# Mutating a nanobody against a Nostoc dienelactone hydrolase family protein

The target is a dienelactone hydrolase family protein from Nostoc: MASPNSTGKVGSVGFCLGGKLAYFMAIRTDADANVSYYGVDIDKNLGEATKIQKPLILHLGENDEFVSPTAQASIQQGMKDNPLVTIYRYEGVSHGFNRVGSSAYRQEAAELARDRTLAFLKQHLGSGVKV

The starting nanobody, numbered sequentially along its chain, is: QVQLVESGGGLVQAGGSLRLSCAASESISNFYIIGWFRQAPGPEREFVATIGISSGRLYYRNSVKGRFTISRDNAKNTVYLQMNNMKPEDTAVYYCAARSRTGGLVNPSDFYWGQGTQVTVSS

Backbone model:
């Protein structure tokens, strides 16, 4: 998921289990920008959230069956005072809302999340990043 | 609407010091986060130092640890950034930023931003 660009900076983008890995990339690696889509079990790993030292965005679906409302509330509470973390929640969508071709796909939310991801990656990795 | 007004920017020689101030239009207790970001020429606006209001936790960008100190005066609704041993790499527009407890923005993770104050470090 992480790849270098022409600026020498590296980003990560992960989905579901890969979204959990993107969260850990923000903690445990030098990746310059990290994007988690519906990352599972992040709420069970909040003990390391204070160690986030690289930019991270989280995209969460409000109706996600694998990332419950209680889990999302815990994530928000554990990260609310960390300036490197931005959480986006999407009304009415479920797990996998970004996967084109799946029954969970929701075009409006997926496009908004993509635009936010592109802007975030451009800001932190430079203008050479394409998605 | 939250308003944030920065002051204290200017020109300083490498190794020198500056102190920035940010006056908030409402009580600091109304925020989750208040502090400082900066933007050098180029695309990146980067975190510098913030206070987590509920936890009291201070966050610093690694490159400024030991040189910069964030502090606050609750009675004046003001946050300060003391910048010591400044380097040319610290040259940027410095922005005060706050994440509100009560919202008022579309995404509650978003920041309110001040207009910015220029800091220039000459070598």
């Amino acid at each position: 998921m992480a790849s270098p660009n022409s600026t020498g900076k590296v980003g990560s983008v992960g989905f579901c289990l890969g979204g959990k890995l993107a969260y850990f990339m923000a903690i445990r690696t030098d990746a310059d920008a990290n994007v988690s889509y519906y990352g599972v079990d992040i709420d069970k790993n909040l003990g390391e959230a204070t160690k986030i030292q690289k930019p991270l965005i989280l995209h969460l679906g409000e109706n996600d069956e694998f990332v419950s409302p209680t889990a999302q509330a815990s994530i928000q509470q554990g990260m609310k005072d960390n300036p490197l973390v931005t959480i986006y929640r999407y009304e009415g969508v479920s797990h996998g809302f970004n996967r084109v071709g799946s029954s969970a796909y929701r075009q409006e939310a997926a496009e908004l999340a993509r635009d936010r991801t592109l802007a975030f990656l451009k800001q932190h990795l430079g203008s050479g990043v394409k998605v | 609407q939250v308003q944030l007004v920065e002051s204290g920017g200017g020109l300083v020689q490498a190794g020198g010091s500056l102190r920035l101030s940010c006056a908030a239009s409402e009580s600091i207790s109304n925020f989750y986060i208040i502090g400082w970001f900066r933007q050098a020429p180029g695309p990146e606006r980067e975190f510098v130092a913030t206070i987590g209001i509920s936890s009291g936790r201070l966050y610093y960008r690694n490159s400024v640890k030991g040189r910069f100190t964030i502090s606050r005066d609750n009675a004046k609704n003001t946050v300060y950034l003391q910048m010591n041993n400044m380097k040319p790499e610290d040259t940027a527009v410095y922005y005060c930023a706050a994440r509100s407890r009560t919202g008022g923005l579309v995404n509650p993770s978003d920041f309110y931003w001040g207009q910015g104050t220029q800091v220039t470090v000459s070598s």

Every structure and binding outcome here is computed from a modeled interface, not measured.

## The target's Lys80–Pro83 loop and adjoining strand

Round 1 combines p.Ser55His and p.Arg99Tyr. Binder Ser55 hydrogen-bonds to target Asp81, and binder Arg99 to the backbone of target Lys80, Asn82 and Val85. Predicted affinity after these mutations is greatly reduced. No reliable binding pose emerges. Tyrosine probably cannot replace arginine as a donor to several backbone carbonyls, though either mutation could be responsible.

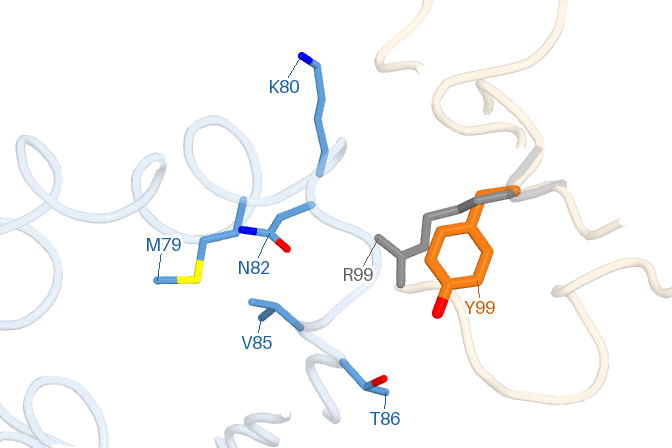
The p.Arg99Tyr variant overlaid on the earlier pose, with the old side chain gray, the new one orange and target Lys80, Asn82 and Val85 blue. The close-ups each come from a single predicted structure, whose polar contacts are dashed; the text goes by what most predictions agree on, which may be fewer bonds.

Round 2 tries p.Ile33Asn, p.Val106Glu and p.Asp110Tyr. Binder Ile33 rests against target Asp81, Asn82 and Pro83, while the other two have no lasting contact. This binder is predicted to engage the target far less tightly than the incumbent, still the starting design. It cannot be placed confidently, so contacts offer no explanation.

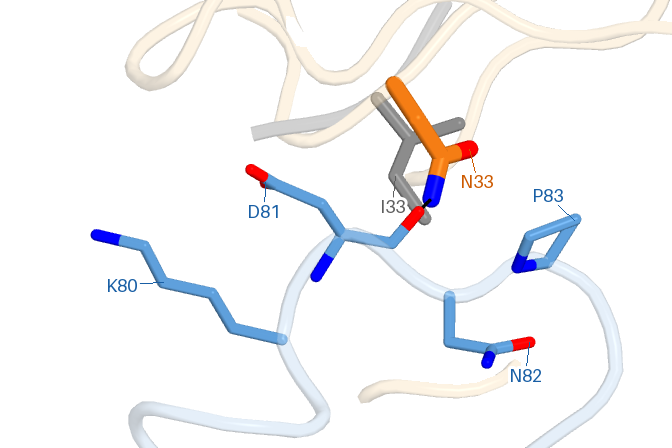
The p.Ile33Asn mutation beside target Asp81, Asn82 and Pro83.

Round 3 makes only p.Ile33Asn and p.Val106Glu, replacing the same loop-facing isoleucine and unengaged valine. Carrying these, the binder is expected to attach more firmly, and it becomes the incumbent. Asn33 hydrogen-bonds to the backbone of target Asp81, and Glu106 lies against target Arg89, plausibly helped by their opposite charges. Binder Ser54 also gains a backbone bond to target Asp81, as do binder Tyr60 and Asn62 to target Gln53, although bonds to target Lys80 and Ile87 disappear. Comparison with round 2 shows that p.Asp110Tyr is costly in this particular background.

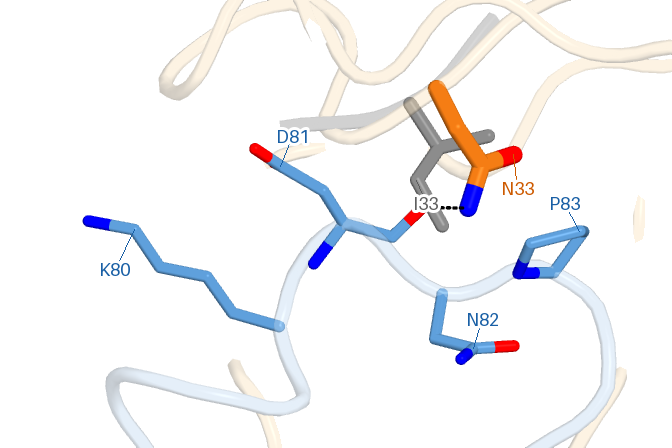
The p.Ile33Asn mutation with target residues Lys80 through Pro83.

Round 4 introduces p.Tyr32Trp, p.Arg57Gln and p.Ser109Pro. The old residues respectively contact target Lys80, contact target Thr50 and graze target Thr86. Relative to the incumbent, the mutations make the modeled interaction stronger, and all three are kept. Trp32 and Gln57 retain their partners, Pro109 has no steady one, and binder Ser54 gains another hydrogen bond to target Asp81. The broader indole may cover the lysine's aliphatic stem better, and proline may stiffen CDR3, but their effects cannot be separated here.

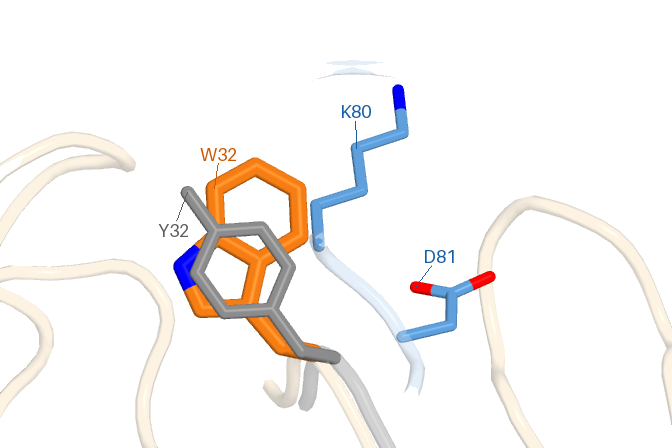
The p.Tyr32Trp mutation next to target Lys80 and Asp81.

Round 5 brings p.Ile53Thr, p.Ser54Val and p.Glu106Lys. Binder Ile53 brushes target Asp81, Ser54 hydrogen-bonds to it, and Glu106 forms a salt bridge with target Arg89. Computed affinity afterward is sharply reduced, with no dependable pose. Likely liabilities are the lysine facing a like charge and the loss of serine's hydroxyl beside the aspartate.

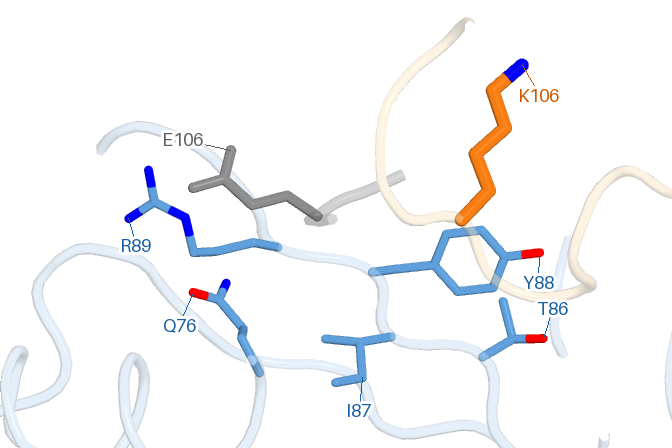
The p.Glu106Lys variant overlaid on the earlier pose near target Gln76, Tyr88 and Arg89.

Round 6 pairs the reversion p.Trp32Tyr with p.Asp110Tyr. Binder Trp32 leans on target Lys80, while Asp110 has no stable partner. The resulting binder is predicted to engage much less tightly than the incumbent does. Tyr32 only skims target Lys80 and Asp81, and Tyr110 hardly reaches target Pro83. Some contacts form elsewhere, but binder Ser54 loses a bond to target Asp81 and Glu106 loses its packing against target Arg89. Thinner coverage of the lysine may contribute, though Tyr110 confounds the comparison.

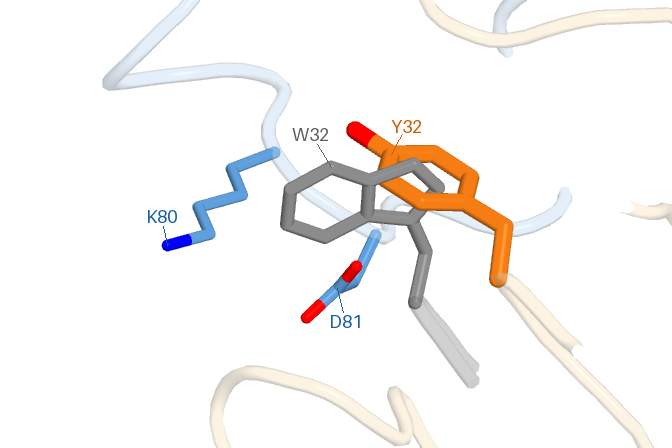
The p.Trp32Tyr mutation beside target Lys80 and Asp81.

## CDR2 and CDR3 around target Asp81 and Thr86

Round 7 tests p.Ser54Ala, p.Tyr59Asp and p.Asn107Leu. Binder Ser54 bonds to target Asp81, Tyr59 spans target Thr50 and Asp81 through Pro83, and Asn107 lightly touches target Ile87, Tyr88 and Arg116. With these changes, the binder is expected to attach far less firmly. No convincing complex results. Aspartate at 59 plausibly does double harm, removing a broad ring and putting negative charge near target Asp81.

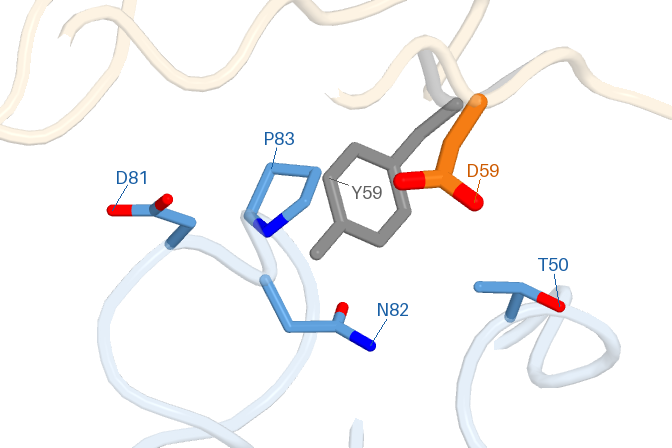
The p.Tyr59Asp variant overlaid on the earlier pose with target Thr50, Asp81, Asn82 and Pro83.

Round 8 makes p.Ile53Lys and p.Arg99Leu. Binder Ile53 grazes target Asp81, while Arg99 hydrogen-bonds to target Thr86 and the Val85 backbone. Against the incumbent, the pair makes the predicted interaction much weaker and leaves the pose uncertain. Leucine's side chain cannot donate hydrogen bonds, which fits the reading of round 1, but again arginine is not replaced alone.

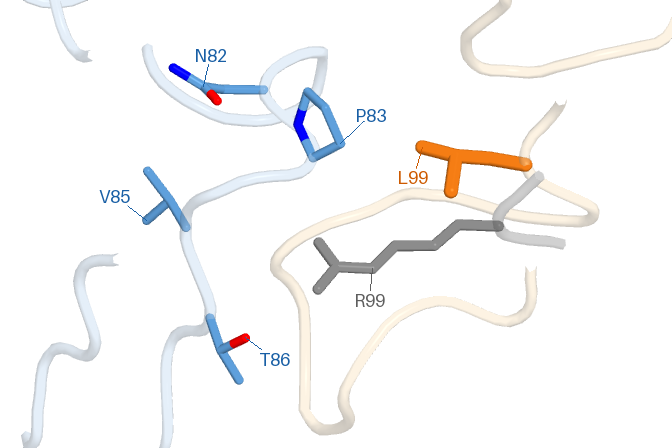
The p.Arg99Leu mutation near target Asn82, Val85 and Thr86.

Round 9 combines p.Ser54Leu, p.Leu105Ile and p.Pro108Arg. Binder Ser54 bonds to target Asp81, Leu105 sits against target Lys80, and Pro108 against target Thr86. Modeled affinity falls steeply, and the variant finds no trustworthy placement. Losing the serine hydroxyl could explain this, as could reshaping CDR3 by exchanging a rigid proline for a long, charged residue.

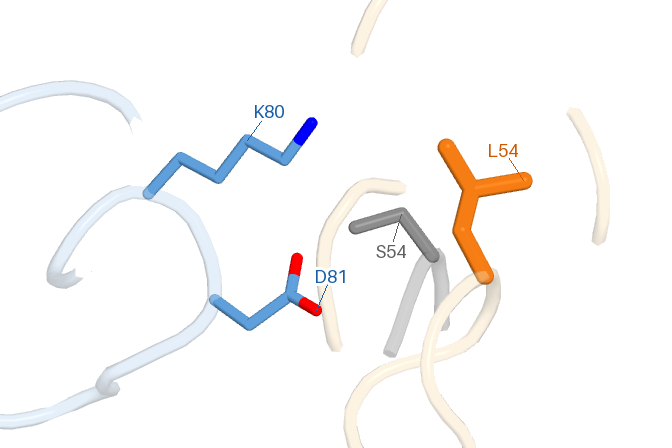
The p.Ser54Leu variant overlaid on the earlier pose beside target Lys80 and Asp81.

## CDR3 along the target's Val85–Arg89 strand

Round 10 tries p.Asn107Val and p.Asp110Tyr. Binder Asn107 makes only glancing contact with target Ile87, Tyr88 and Arg116, and Asp110 makes none consistently. This binder is predicted to engage more tightly than the incumbent, and replaces it.

The pose shifts. Val107 nestles against target Gln76, Lys80 and Ile87 and pairs backbones with Ile87, while Tyr110 settles on target Pro83. Binder Gly104 and Leu105 gain contacts with the target helix at Gln76 and Ala73, although binder Asn33, Glu44 and Ser54 each lose one. Valine favors extended backbones, so it may promote strand pairing and a pose that accommodates Tyr110, a residue present in the losing variants of rounds 2 and 6.

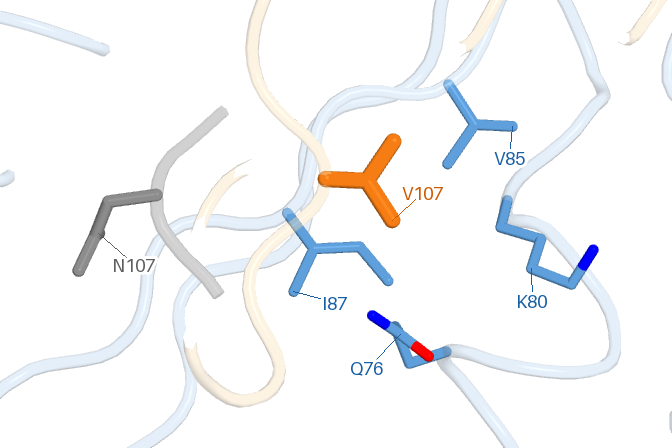
The p.Asn107Val mutation with target Gln76, Lys80 and Ile87, the old binder overlaid on the new pose.

Round 11 introduces p.Arg99Glu, p.Leu105Met and p.Tyr110Arg. Binder Arg99 bonds to the backbone of target Asn82 and Val85, Leu105 contacts target Gln72, Ala73 and Arg89, and Tyr110 covers target Pro83. Carrying all three, the binder is expected to hold far less firmly. Its pose is unresolved. Glutamate is probably a poor partner for backbone carbonyls, though the two altered packing residues may share the blame.

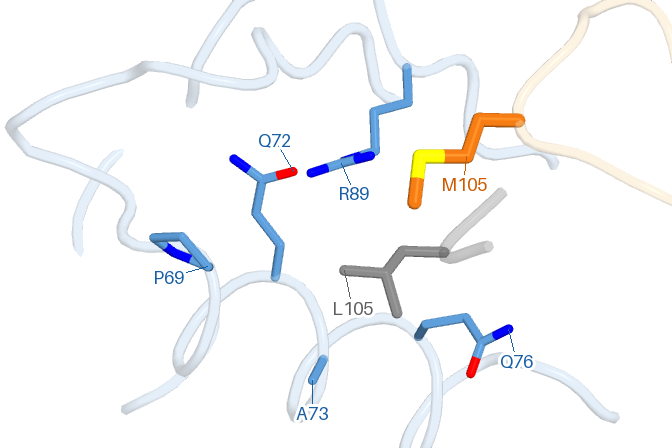
The p.Leu105Met variant overlaid on the earlier pose near target Gln72, Ala73 and Arg89.

Round 12 pairs p.Glu106Thr with p.Tyr110Thr. Binder Glu106 lies along target Arg89 and bonds through its backbone to target Gln76, while Tyr110 rests on target Pro83. Relative to the incumbent, the computed interaction is much weaker. In a shifted pose, Thr106 merely brushes its neighbors and Thr110 has no steady contact. Binder Trp32, Arg99 and Gly104 also lose contacts. Threonine is probably too short to do the old job at one or both sites.

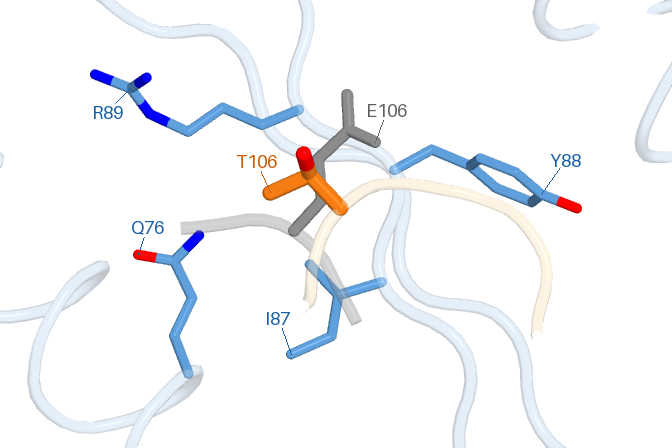
The p.Glu106Thr mutation among target Gln76, Ile87, Tyr88 and Arg89.

## Contacts around target Pro83 and Gln76

Round 13 tests p.Thr50His and p.Pro109Asn. Binder Thr50 touches target Pro83, and Pro109 now sits against target Thr86. Predicted affinity after the pair is greatly reduced. His50 still meets target Pro83 and Asn109 contacts target Tyr88. CDR2 gains backbone bonds to target Asp81, but CDR3 loses those from Gly104 to target Gln76 and from Val107 to target Ile87. Removing proline may loosen CDR3, or the bulkier histidine may nudge the binder out of register.

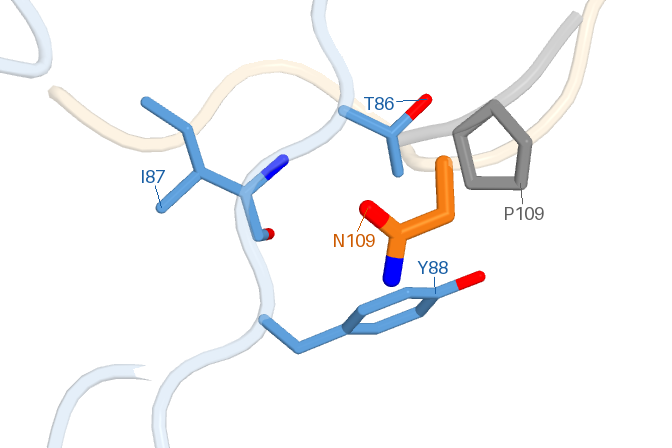
The p.Pro109Asn mutation beside target Thr86, Ile87 and Tyr88.

Round 14 makes p.Thr50Ile and p.Gly104Ser. Binder Thr50 contacts target Pro83, and the Gly104 backbone bonds to target Gln76. The binder bearing both is modeled to engage far less tightly than the incumbent. Ile50 keeps the proline contact, whereas Ser104 has no lasting partner. Glycine may permit a backbone shape that serine disfavors, but one lost bond does not clearly explain so large a drop.

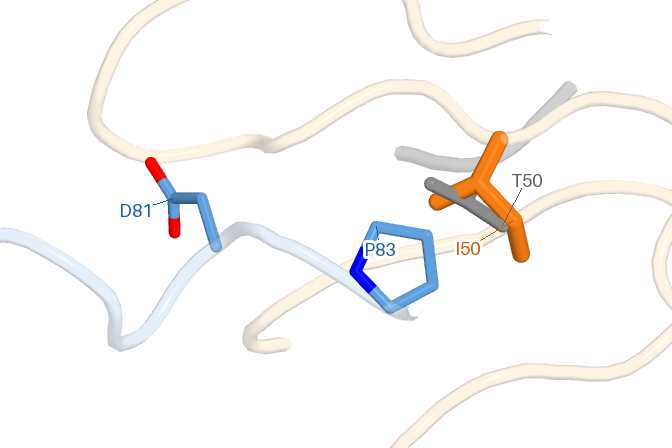
The binder's p.Thr50Ile mutation near target Asp81 and Pro83.

Round 15 combines p.Glu106Tyr and p.Val107Lys. Binder Glu106 contacts target Gln76 and Arg89, while Val107 fits among target Gln76, Lys80 and Ile87. With these mutations, the binder is expected to attach much less firmly, and no credible pose remains. Plausibly, tyrosine forfeits the charge match with the arginine, while lysine puts positive charge into a snug site beside target Lys80.

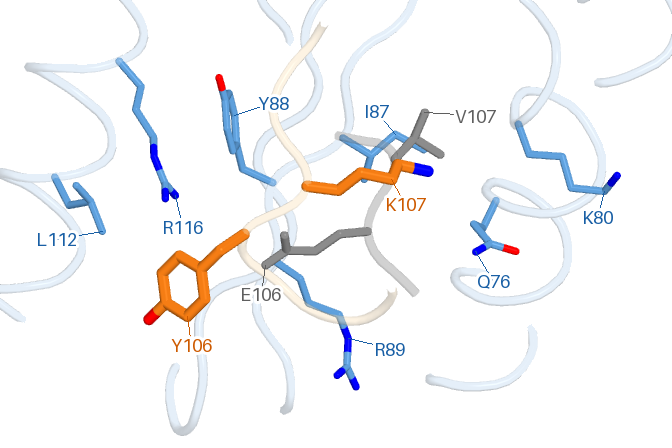
The p.Glu106Tyr and p.Val107Lys variant overlaid on the earlier pose with target Gln76, Lys80, Ile87 and Arg89.

## The whole interface

The best design comes from round 10 and is predicted to bind far better than the start. It carries p.Tyr32Trp, p.Ile33Asn, p.Arg57Gln, p.Val106Glu, p.Asn107Val, p.Ser109Pro and p.Asp110Tyr.

Its sequence is: QVQLVESGGGLVQAGGSLRLSCAASESISNFWNIGWFRQAPGPEREFVATIGISSGQLYYRNSVKGRFTISRDNAKNTVYLQMNNMKPEDTAVYYCAARSRTGGLEVPPYFYWGQGTQVTVSS

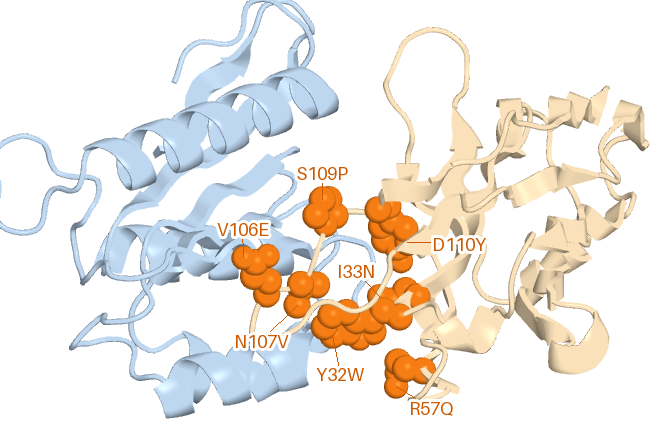
The final complex, with the target pale blue, the binder pale orange and side chains that differ from the start as orange spheres.

The predictions favor a binder that surrounds target Pro83 with rings (Phe47, Tyr59 and Tyr110) and a small Thr50, and lays Trp32 against target Lys80. They also favor hydrogen-bond donors for that loop: CDR2 serines near target Asp81, and Arg99 for the backbone of target Asn82 and Val85. Along the target's helix and strand, the preferred CDR3 has flexible Gly104, aliphatic Leu105, acidic Glu106 beside target Arg89, compact Val107 paired with target Ile87, and prolines at 108 and 109.

They disfavor charge reversal at binder positions 99 and 106, an acid at 59, lysine at 107, nonpolar residues at 54 and extra bulk at 50 or 104. These mutations all come in combinations, so each warning is an inference. Tyr110 depends on context, and is favored only in the company of Val107.